Engineer: The target is a diguanylate cyclase from Hippea maritima, possibly just one domain of it. The site is a mostly helical surface near its N-terminus.

Target sequence: MAQKNKIIQLHEEAVRDPLTGLFNRRYMNLLAEIEFKKTKRYSHPLSVLMIDIDHFKNINDKYGHKLGDLVLKHVAHEIKNHIRSSDIPIRYGGEEFVIILPNTTKESAFILAERIRNHIAATPIFVDGMEIRCTVSIGASSMEDCPETFEELVNNSDKKMYLAKQSGRNRTII

Starting minibinder: DEEEELRRAIRAAVRVEREFLGNDDNRISDEGYDTLEDAYEVAKKYGVSYHEFLALAFYQLDNQ

A model of the two together, with the target as the first chain:
Amino acid sequence: MAQKNKIIQLHEEAVRDPLTGLFNRRYMNLLAEIEFKKTKRYSHPLSVLMIDIDHFKNINDKYGHKLGDLVLKHVAHEIKNHIRSSDIPIRYGGEEFVIILPNTTKESAFILAERIRNHIAATPIFVDGMEIRCTVSIGASSMEDCPETFEELVNNSDKKMYLAKQSGRNRTII
Amino acid sequence: DEEEELRRAIRAAVRVEREFLGNDDNRISDEGYDTLEDAYEVAKKYGVSYHEFLALAFYQLDNQ
């Protein structure tokens, strides 16, 4: 029992981000390749969301890194609460998150992205008597755009996320 | 015998994930993907979820 629990914990450390509990980027690369091959073989829809926290540097500058970490945990929690068990949530970078959405069209991915974005915007973080509010900018991409590789699919979502930031933040671009 | 069957399935997944990490493209061949599917069909008989199966192989690869 104790040895099994220790082995399970070690496996989780290899594949997950310790702060947020989401999958780490290294493990994402393997999962993504598997999902991309599956999608191509069976002609299923596949979508990707790229999510970035708006003004995250300002949050760290104003409240310190400890509260920045709580904002990261909050966003990760909101993501986990809105996705299906088959969806794959990843901490992609310092303030960036990716969601791989198997069997999901561009339209369905947009609806999910908007649900996540709106809920984050409407739900403050309460810590030690402080109220912290944040928003996210989201880019979506889909196999419907006929990418040749998973890297292209992610890069397309990243470009859309960058456009969301340039267009005023707190929005989803597909 | 059951434990050995599960170990063989995990070892097959380790070989595929090693192939993935060992090439510059980060690609799995069609044969590698078939191997993963076949190995998981064996592993799931023992109550292992797909993510647990892949994570177990991934962990073993990192540790040798």

How are changes to the binder judged?

Analyst: All structures and outcomes here are computed, with nothing measured in a lab. Each trial mutates the working design, the best so far, and is compared with it.

Engineer: What happens with arginine in place of Glu17, in the binder's first helix?

Analyst: Predicted affinity rises, and Arg17 enters the working design. Glu17 packs against target Leu30, whereas arginine has no steady partner. Elsewhere, binder Leu54 and Tyr59 gain packing on target Tyr27 while other contacts disappear, so the cause is unclear.

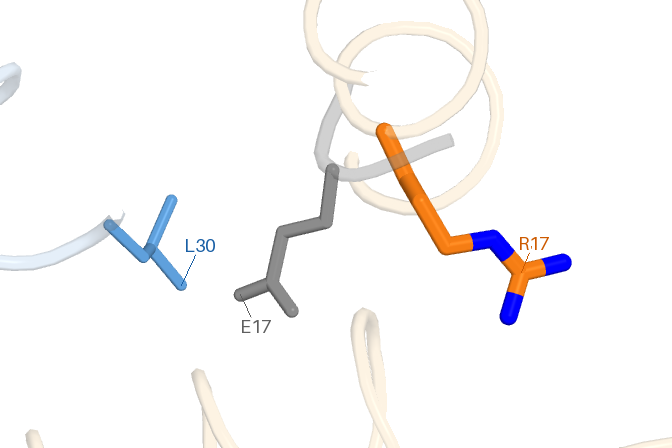
Arginine (orange) in place of Glu17 (gray), with target Leu30 (blue). In every panel, a dashed line is a polar contact in that particular model; some don't hold up in repeat predictions, and the text doesn't count them.

Engineer: And leucine in place of Phe20, in the same helix?

Analyst: Predicted affinity falls sharply, so Phe20 stays. Its ring lies against target Asn29 and Leu30, while leucine rests on target Glu33 instead. The shorter, branched side chain probably covers this patch poorly.

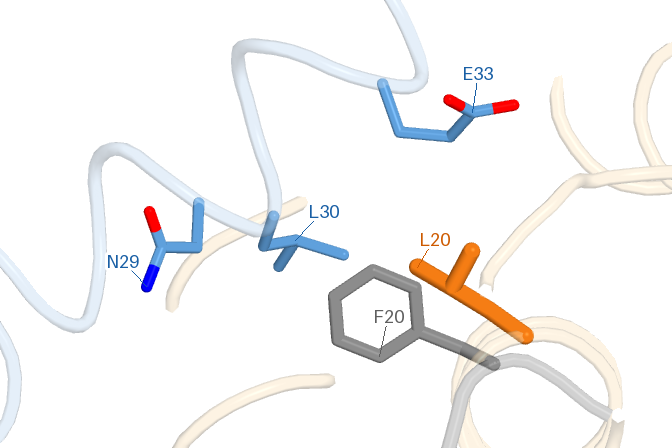
Leucine in place of Phe20, with target Asn29, Leu30 and Glu33.

Engineer: What about phenylalanine in place of both Arg17 and nearby Leu21?

Analyst: The pair outperforms the working design in silico and is carried forward. Neither old residue has a steady contact. Now both rings meet target Leu30, and Phe21 also reaches target Arg26. Burying that leucine plausibly helps, but the binder also shifts, giving its Phe58 more packing, and neither mutation can take sole credit.

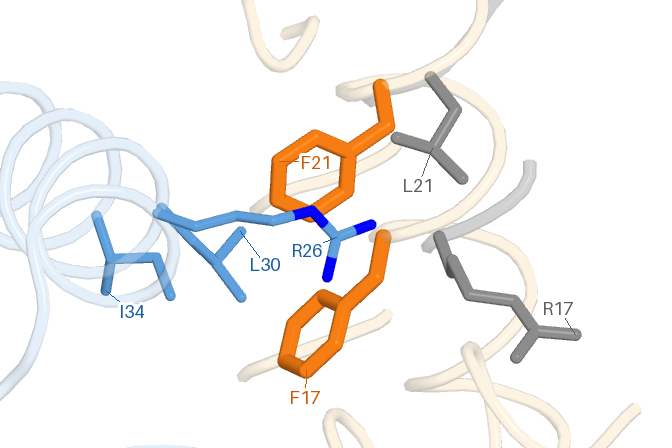
Phenylalanine in place of Arg17 and Leu21, with target Arg26, Leu30 and Ile34.

Engineer: In the third helix, leucine in place of Phe58 and asparagine in place of Asp62?

Analyst: Together they are predicted to impair binding and are dropped. Phe58 spans target Ala14, Val15, Arg26, Tyr27 and Leu30, whereas leucine meets only His11 and Tyr27. Uncharged asparagine gives up Asp62's salt bridge to target Arg26. Either loss could matter.

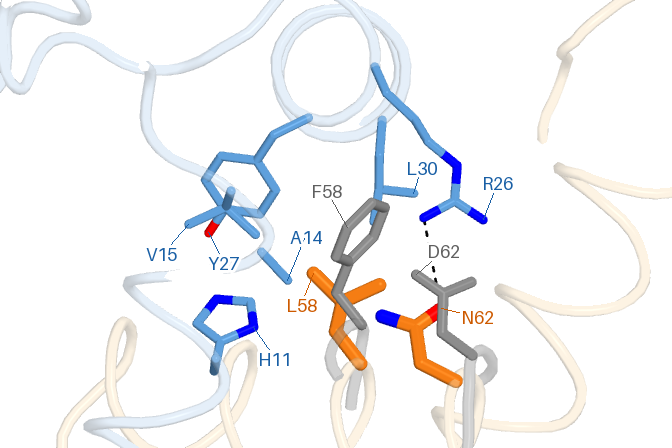
Leucine in place of Phe58 and asparagine in place of Asp62, with target residues including Arg26 and Tyr27.

Engineer: Methionine in place of second-helix Glu37, with isoleucine in place of third-helix Leu56?

Analyst: Predicted affinity is higher, and both join the working design. Methionine just brushes target Ile34, giving up a salt bridge to target Arg41 and a hydrogen bond to target Tyr42. Position 56 moves from target His11 to Ile8 and Leu10, and binder Arg7 and Tyr46 gain contacts near the target's N-terminus. The new nonpolar packing may outweigh the polar losses, though the mutations' effects cannot be separated.

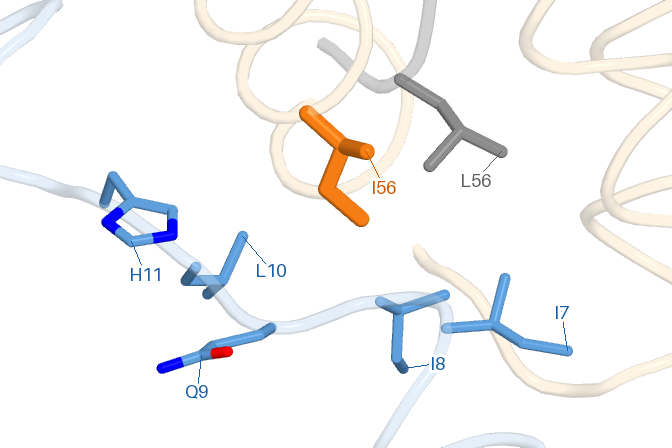
Isoleucine in place of Leu56, with target Ile8, Leu10 and His11.

Engineer: Arginine in place of His51 and methionine in place of Asp62, both in the third helix?

Analyst: Predicted affinity holds level, and neither is kept. Histidine only grazes target Tyr27 and Ser85, while arginine hydrogen-bonds to the target's Ser86 backbone. Methionine packs against target Arg26 without a salt bridge, suggesting the bridge is replaceable.

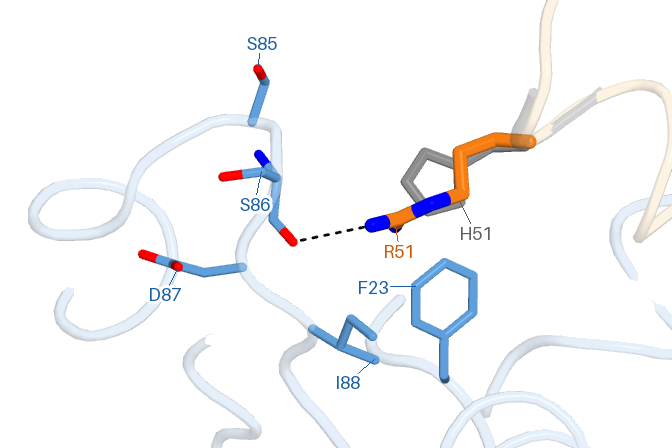
Arginine in place of His51, with target Ser85, Ser86 and Ile88.

Engineer: Glutamate in place of loop residue Asn26, plus serine in place of third-helix Ala55?

Analyst: The predicted effect is neutral, so the working design stands. Position 26 skims target Glu33 either way. Serine preserves the packing on target Val15, though Ala55's backbone hydrogen bond to target Tyr27 is lost.

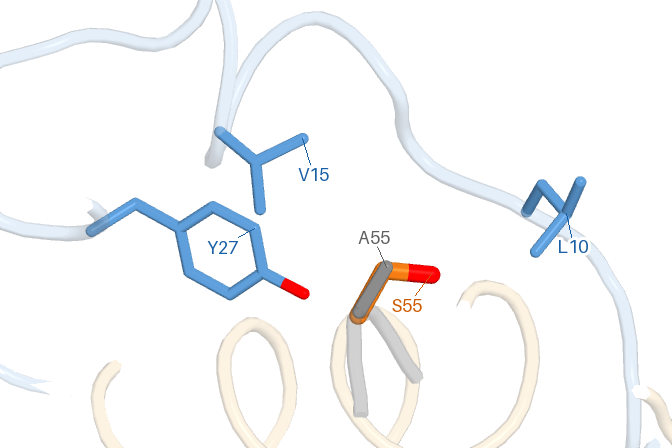
Serine in place of Ala55, with target Leu10, Val15 and Tyr27.

Engineer: What does arginine in place of His51 do alone?

Analyst: It performs about the same in silico and is set aside. This time arginine merely grazes target Phe23 and Tyr27, so its backbone hydrogen bond looks unreliable.

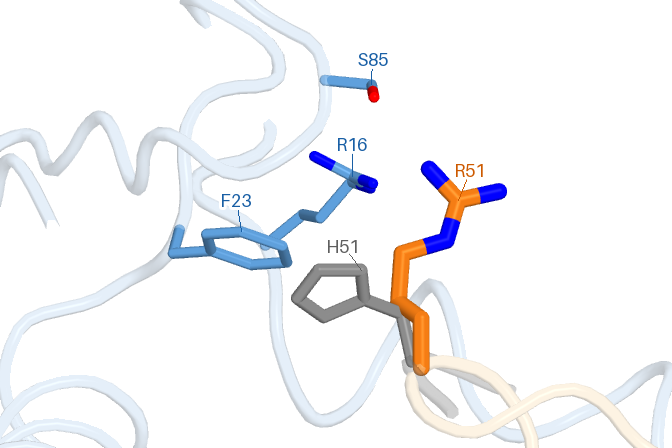
Arginine in place of His51, with target Arg16, Phe23 and Ser85.

Engineer: Leucine in place of Ile56, with isoleucine in place of Phe58?

Analyst: Predicted affinity is essentially unchanged, and neither is adopted. Leu56 returns to target His11. Ile58 retains only target Tyr27 and Leu30, while binder His51 gains contacts with that tyrosine. So a ring at 58 is not indispensable, and Ile56 is not clearly behind the earlier gain.

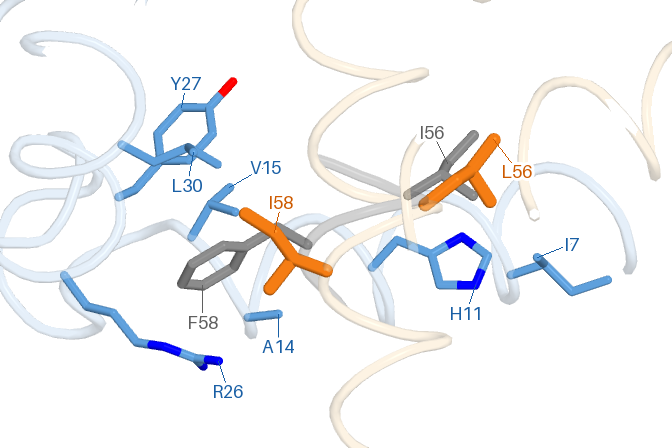
Leucine in place of Ile56 and isoleucine in place of Phe58, with target residues including His11, Tyr27 and Leu30.

Engineer: Serine in place of loop residue Asp24, with arginine in place of His51?

Analyst: The pair is predicted to leave binding about the same and is not kept. Neither residue at 24 steadily touches the target. Arg51 again reaches the target's Ser86 backbone, without evident benefit.

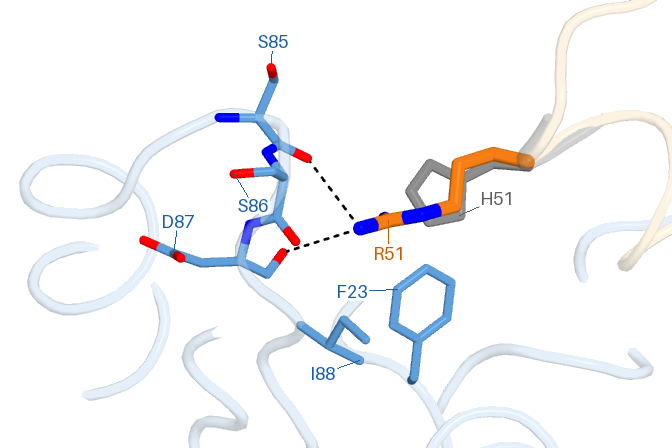
Arginine in place of His51, with target Phe23, Ser85 and Ser86.

Engineer: How about leucine in place of Tyr59, in the third helix?

Analyst: It underperforms in silico, so Tyr59 stays. Tyrosine lies against target His11 and Ala14, while leucine trades Ala14 for Leu10. Binder Arg7, Tyr46 and Ile56 also lose contacts. The broad ring may help seat the target's N-terminal stretch.

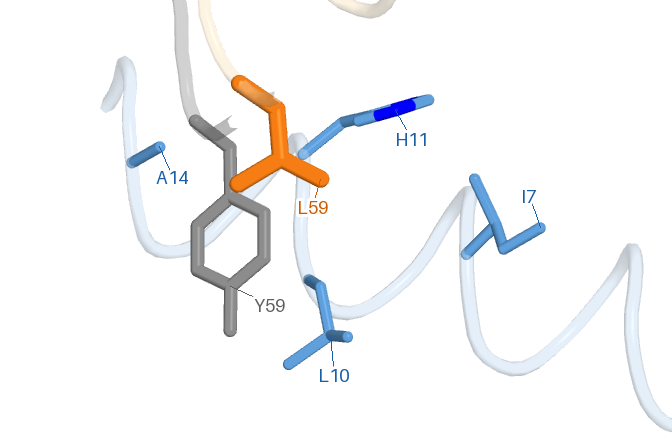
Leucine in place of Tyr59, with target Leu10, His11 and Ala14.

Engineer: Methionine in place of Phe17?

Analyst: Predicted affinity is comparable, and Phe17 remains. Both side chains pack on target Leu30, so a flexible nonpolar chain seems to serve as well as a ring here.

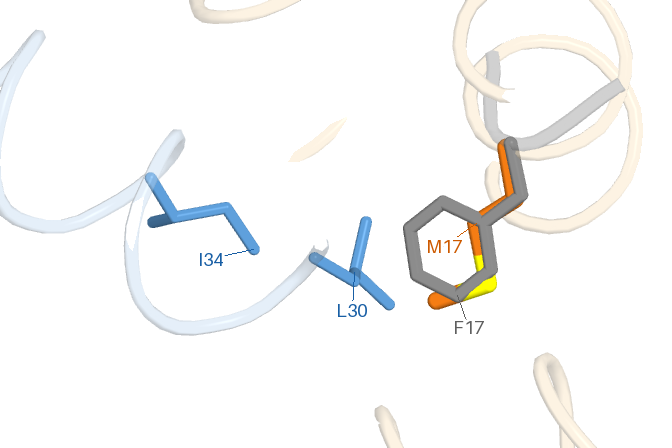
Methionine in place of Phe17, with target Leu30 and Ile34.

Engineer: Methionine in place of Phe20, together with glutamine in place of Asp62?

Analyst: The predicted effect is negligible, and the working design is unchanged. Methionine loses target Asn29 but holds Glu33 and, unlike leucine earlier, Leu30, which may explain why it is tolerated. Glutamine only brushes target Ala14 and Arg26, so again the salt bridge appears optional.

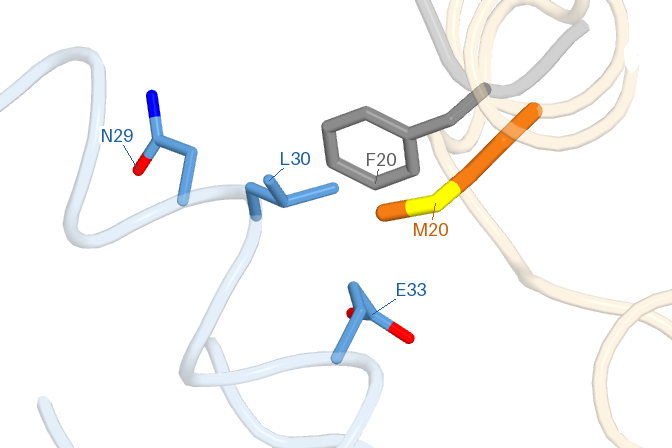
Methionine in place of Phe20, with target Asn29, Leu30 and Glu33.

Engineer: Phenylalanine in place of first-helix Arg7, and isoleucine in place of third-helix Tyr50?

Analyst: Predicted affinity is lower, and both are discarded. Arg7 packs against target Ile7, which the ring hardly reaches. Isoleucine loses Tyr50's light touch on target Ile34 and Glu35. These small losses do not clearly explain the drop.

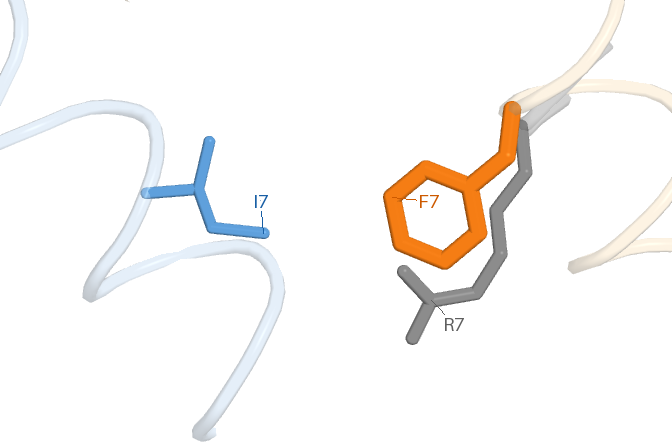
Phenylalanine in place of Arg7, with target Ile7.

Engineer: Arginine in place of His51, combined with serine in place of Ala55?

Analyst: They match the working design in silico without replacing it. Arginine hydrogen-bonds to the backbone of target Ser85 and Ser86. Serine keeps the backbone bond to target Tyr27 but loses packing on target Val15.

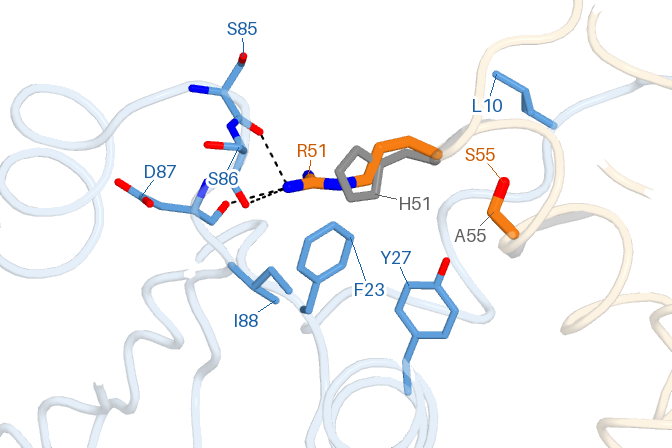
Arginine in place of His51 and serine in place of Ala55, with target residues including Tyr27, Ser85 and Ser86.

Engineer: Glutamine in place of Arg27, in the binder's first loop?

Analyst: Predicted affinity stays level, so Arg27 remains. Packing moves from target Thr149 to Glu33, and the positive charge seems unnecessary.

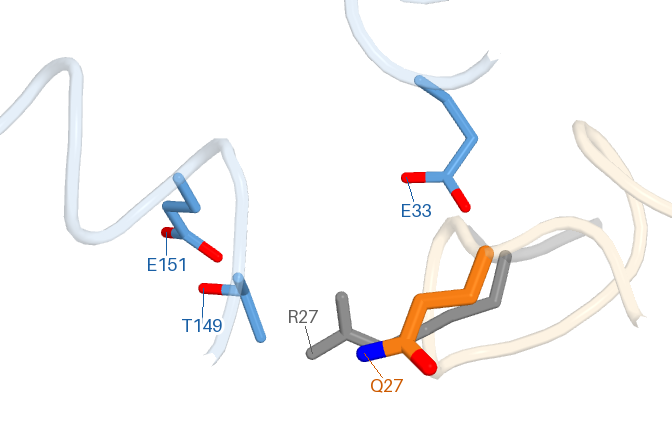
Glutamine in place of Arg27, with target Glu33, Thr149 and Glu151.

Engineer: Leucine in place of second-helix Tyr46, and serine in place of Val48 in the following loop?

Analyst: There is no clear predicted effect, and neither is carried forward. Tyr46's backbone hydrogen bond to target Lys4 disappears, as does Val48's packing on target Ile8, suggesting both contacts are peripheral.

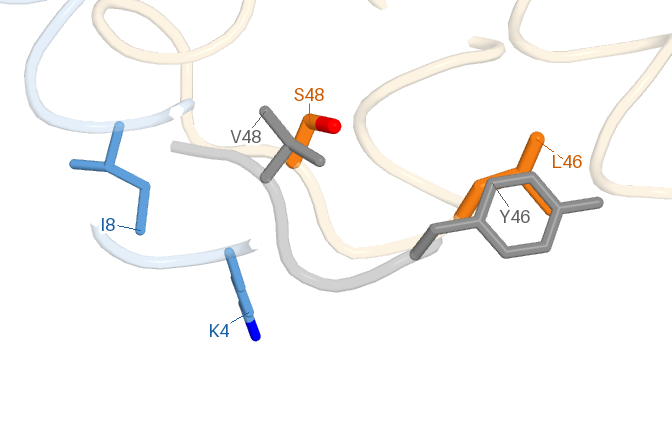
Leucine in place of Tyr46 and serine in place of Val48, with target Lys4 and Ile8.

Engineer: Which design comes out best overall?

Analyst: The one with Phe17, Phe21, Met37 and Ile56. Its predicted affinity is far higher than the starting design's, and its interface is modelled with confidence.

Final sequence: DEEEELRRAIRAAVRVFREFFGNDDNRISDEGYDTLMDAYEVAKKYGVSYHEFLAIAFYQLDNQ

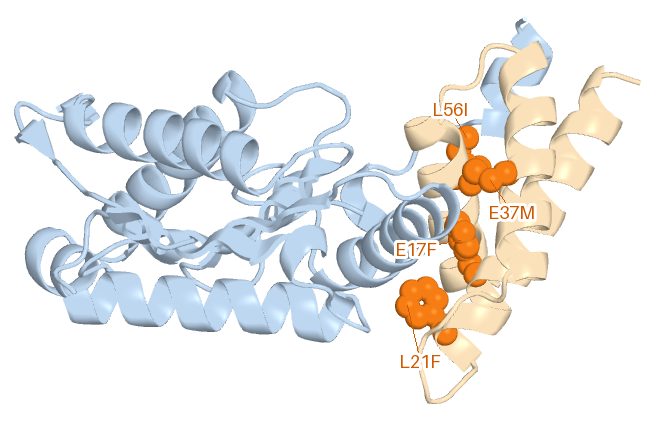
The final complex, with the target pale blue, the binder pale orange and side chains that differ from the start as orange spheres.

Engineer: So what does this target want from a binder?

Analyst: The predictions favor bulky nonpolar side chains around target Leu30 and Arg26: phenylalanine or methionine at binder positions 17 and 20, and phenylalanine at 21 and 58, with isoleucine at 58 tolerated in one pairing. They also favor tyrosine at 59, against target His11 and Ala14, and an aliphatic residue at 56.

In the final model, binder Asp30 and Asp34 form salt bridges with the target's basic Lys37 and Arg41 patch, and binder Tyr33 packs there, though no trial tests these positions. Charge at 27 or 62 looks optional, and arginine at 51 adds no predicted benefit.

The predictions argue most strongly against leucine at 20. They also disfavor leucine at 59, Leu58 paired with Asn62, and Phe7 paired with Ile50.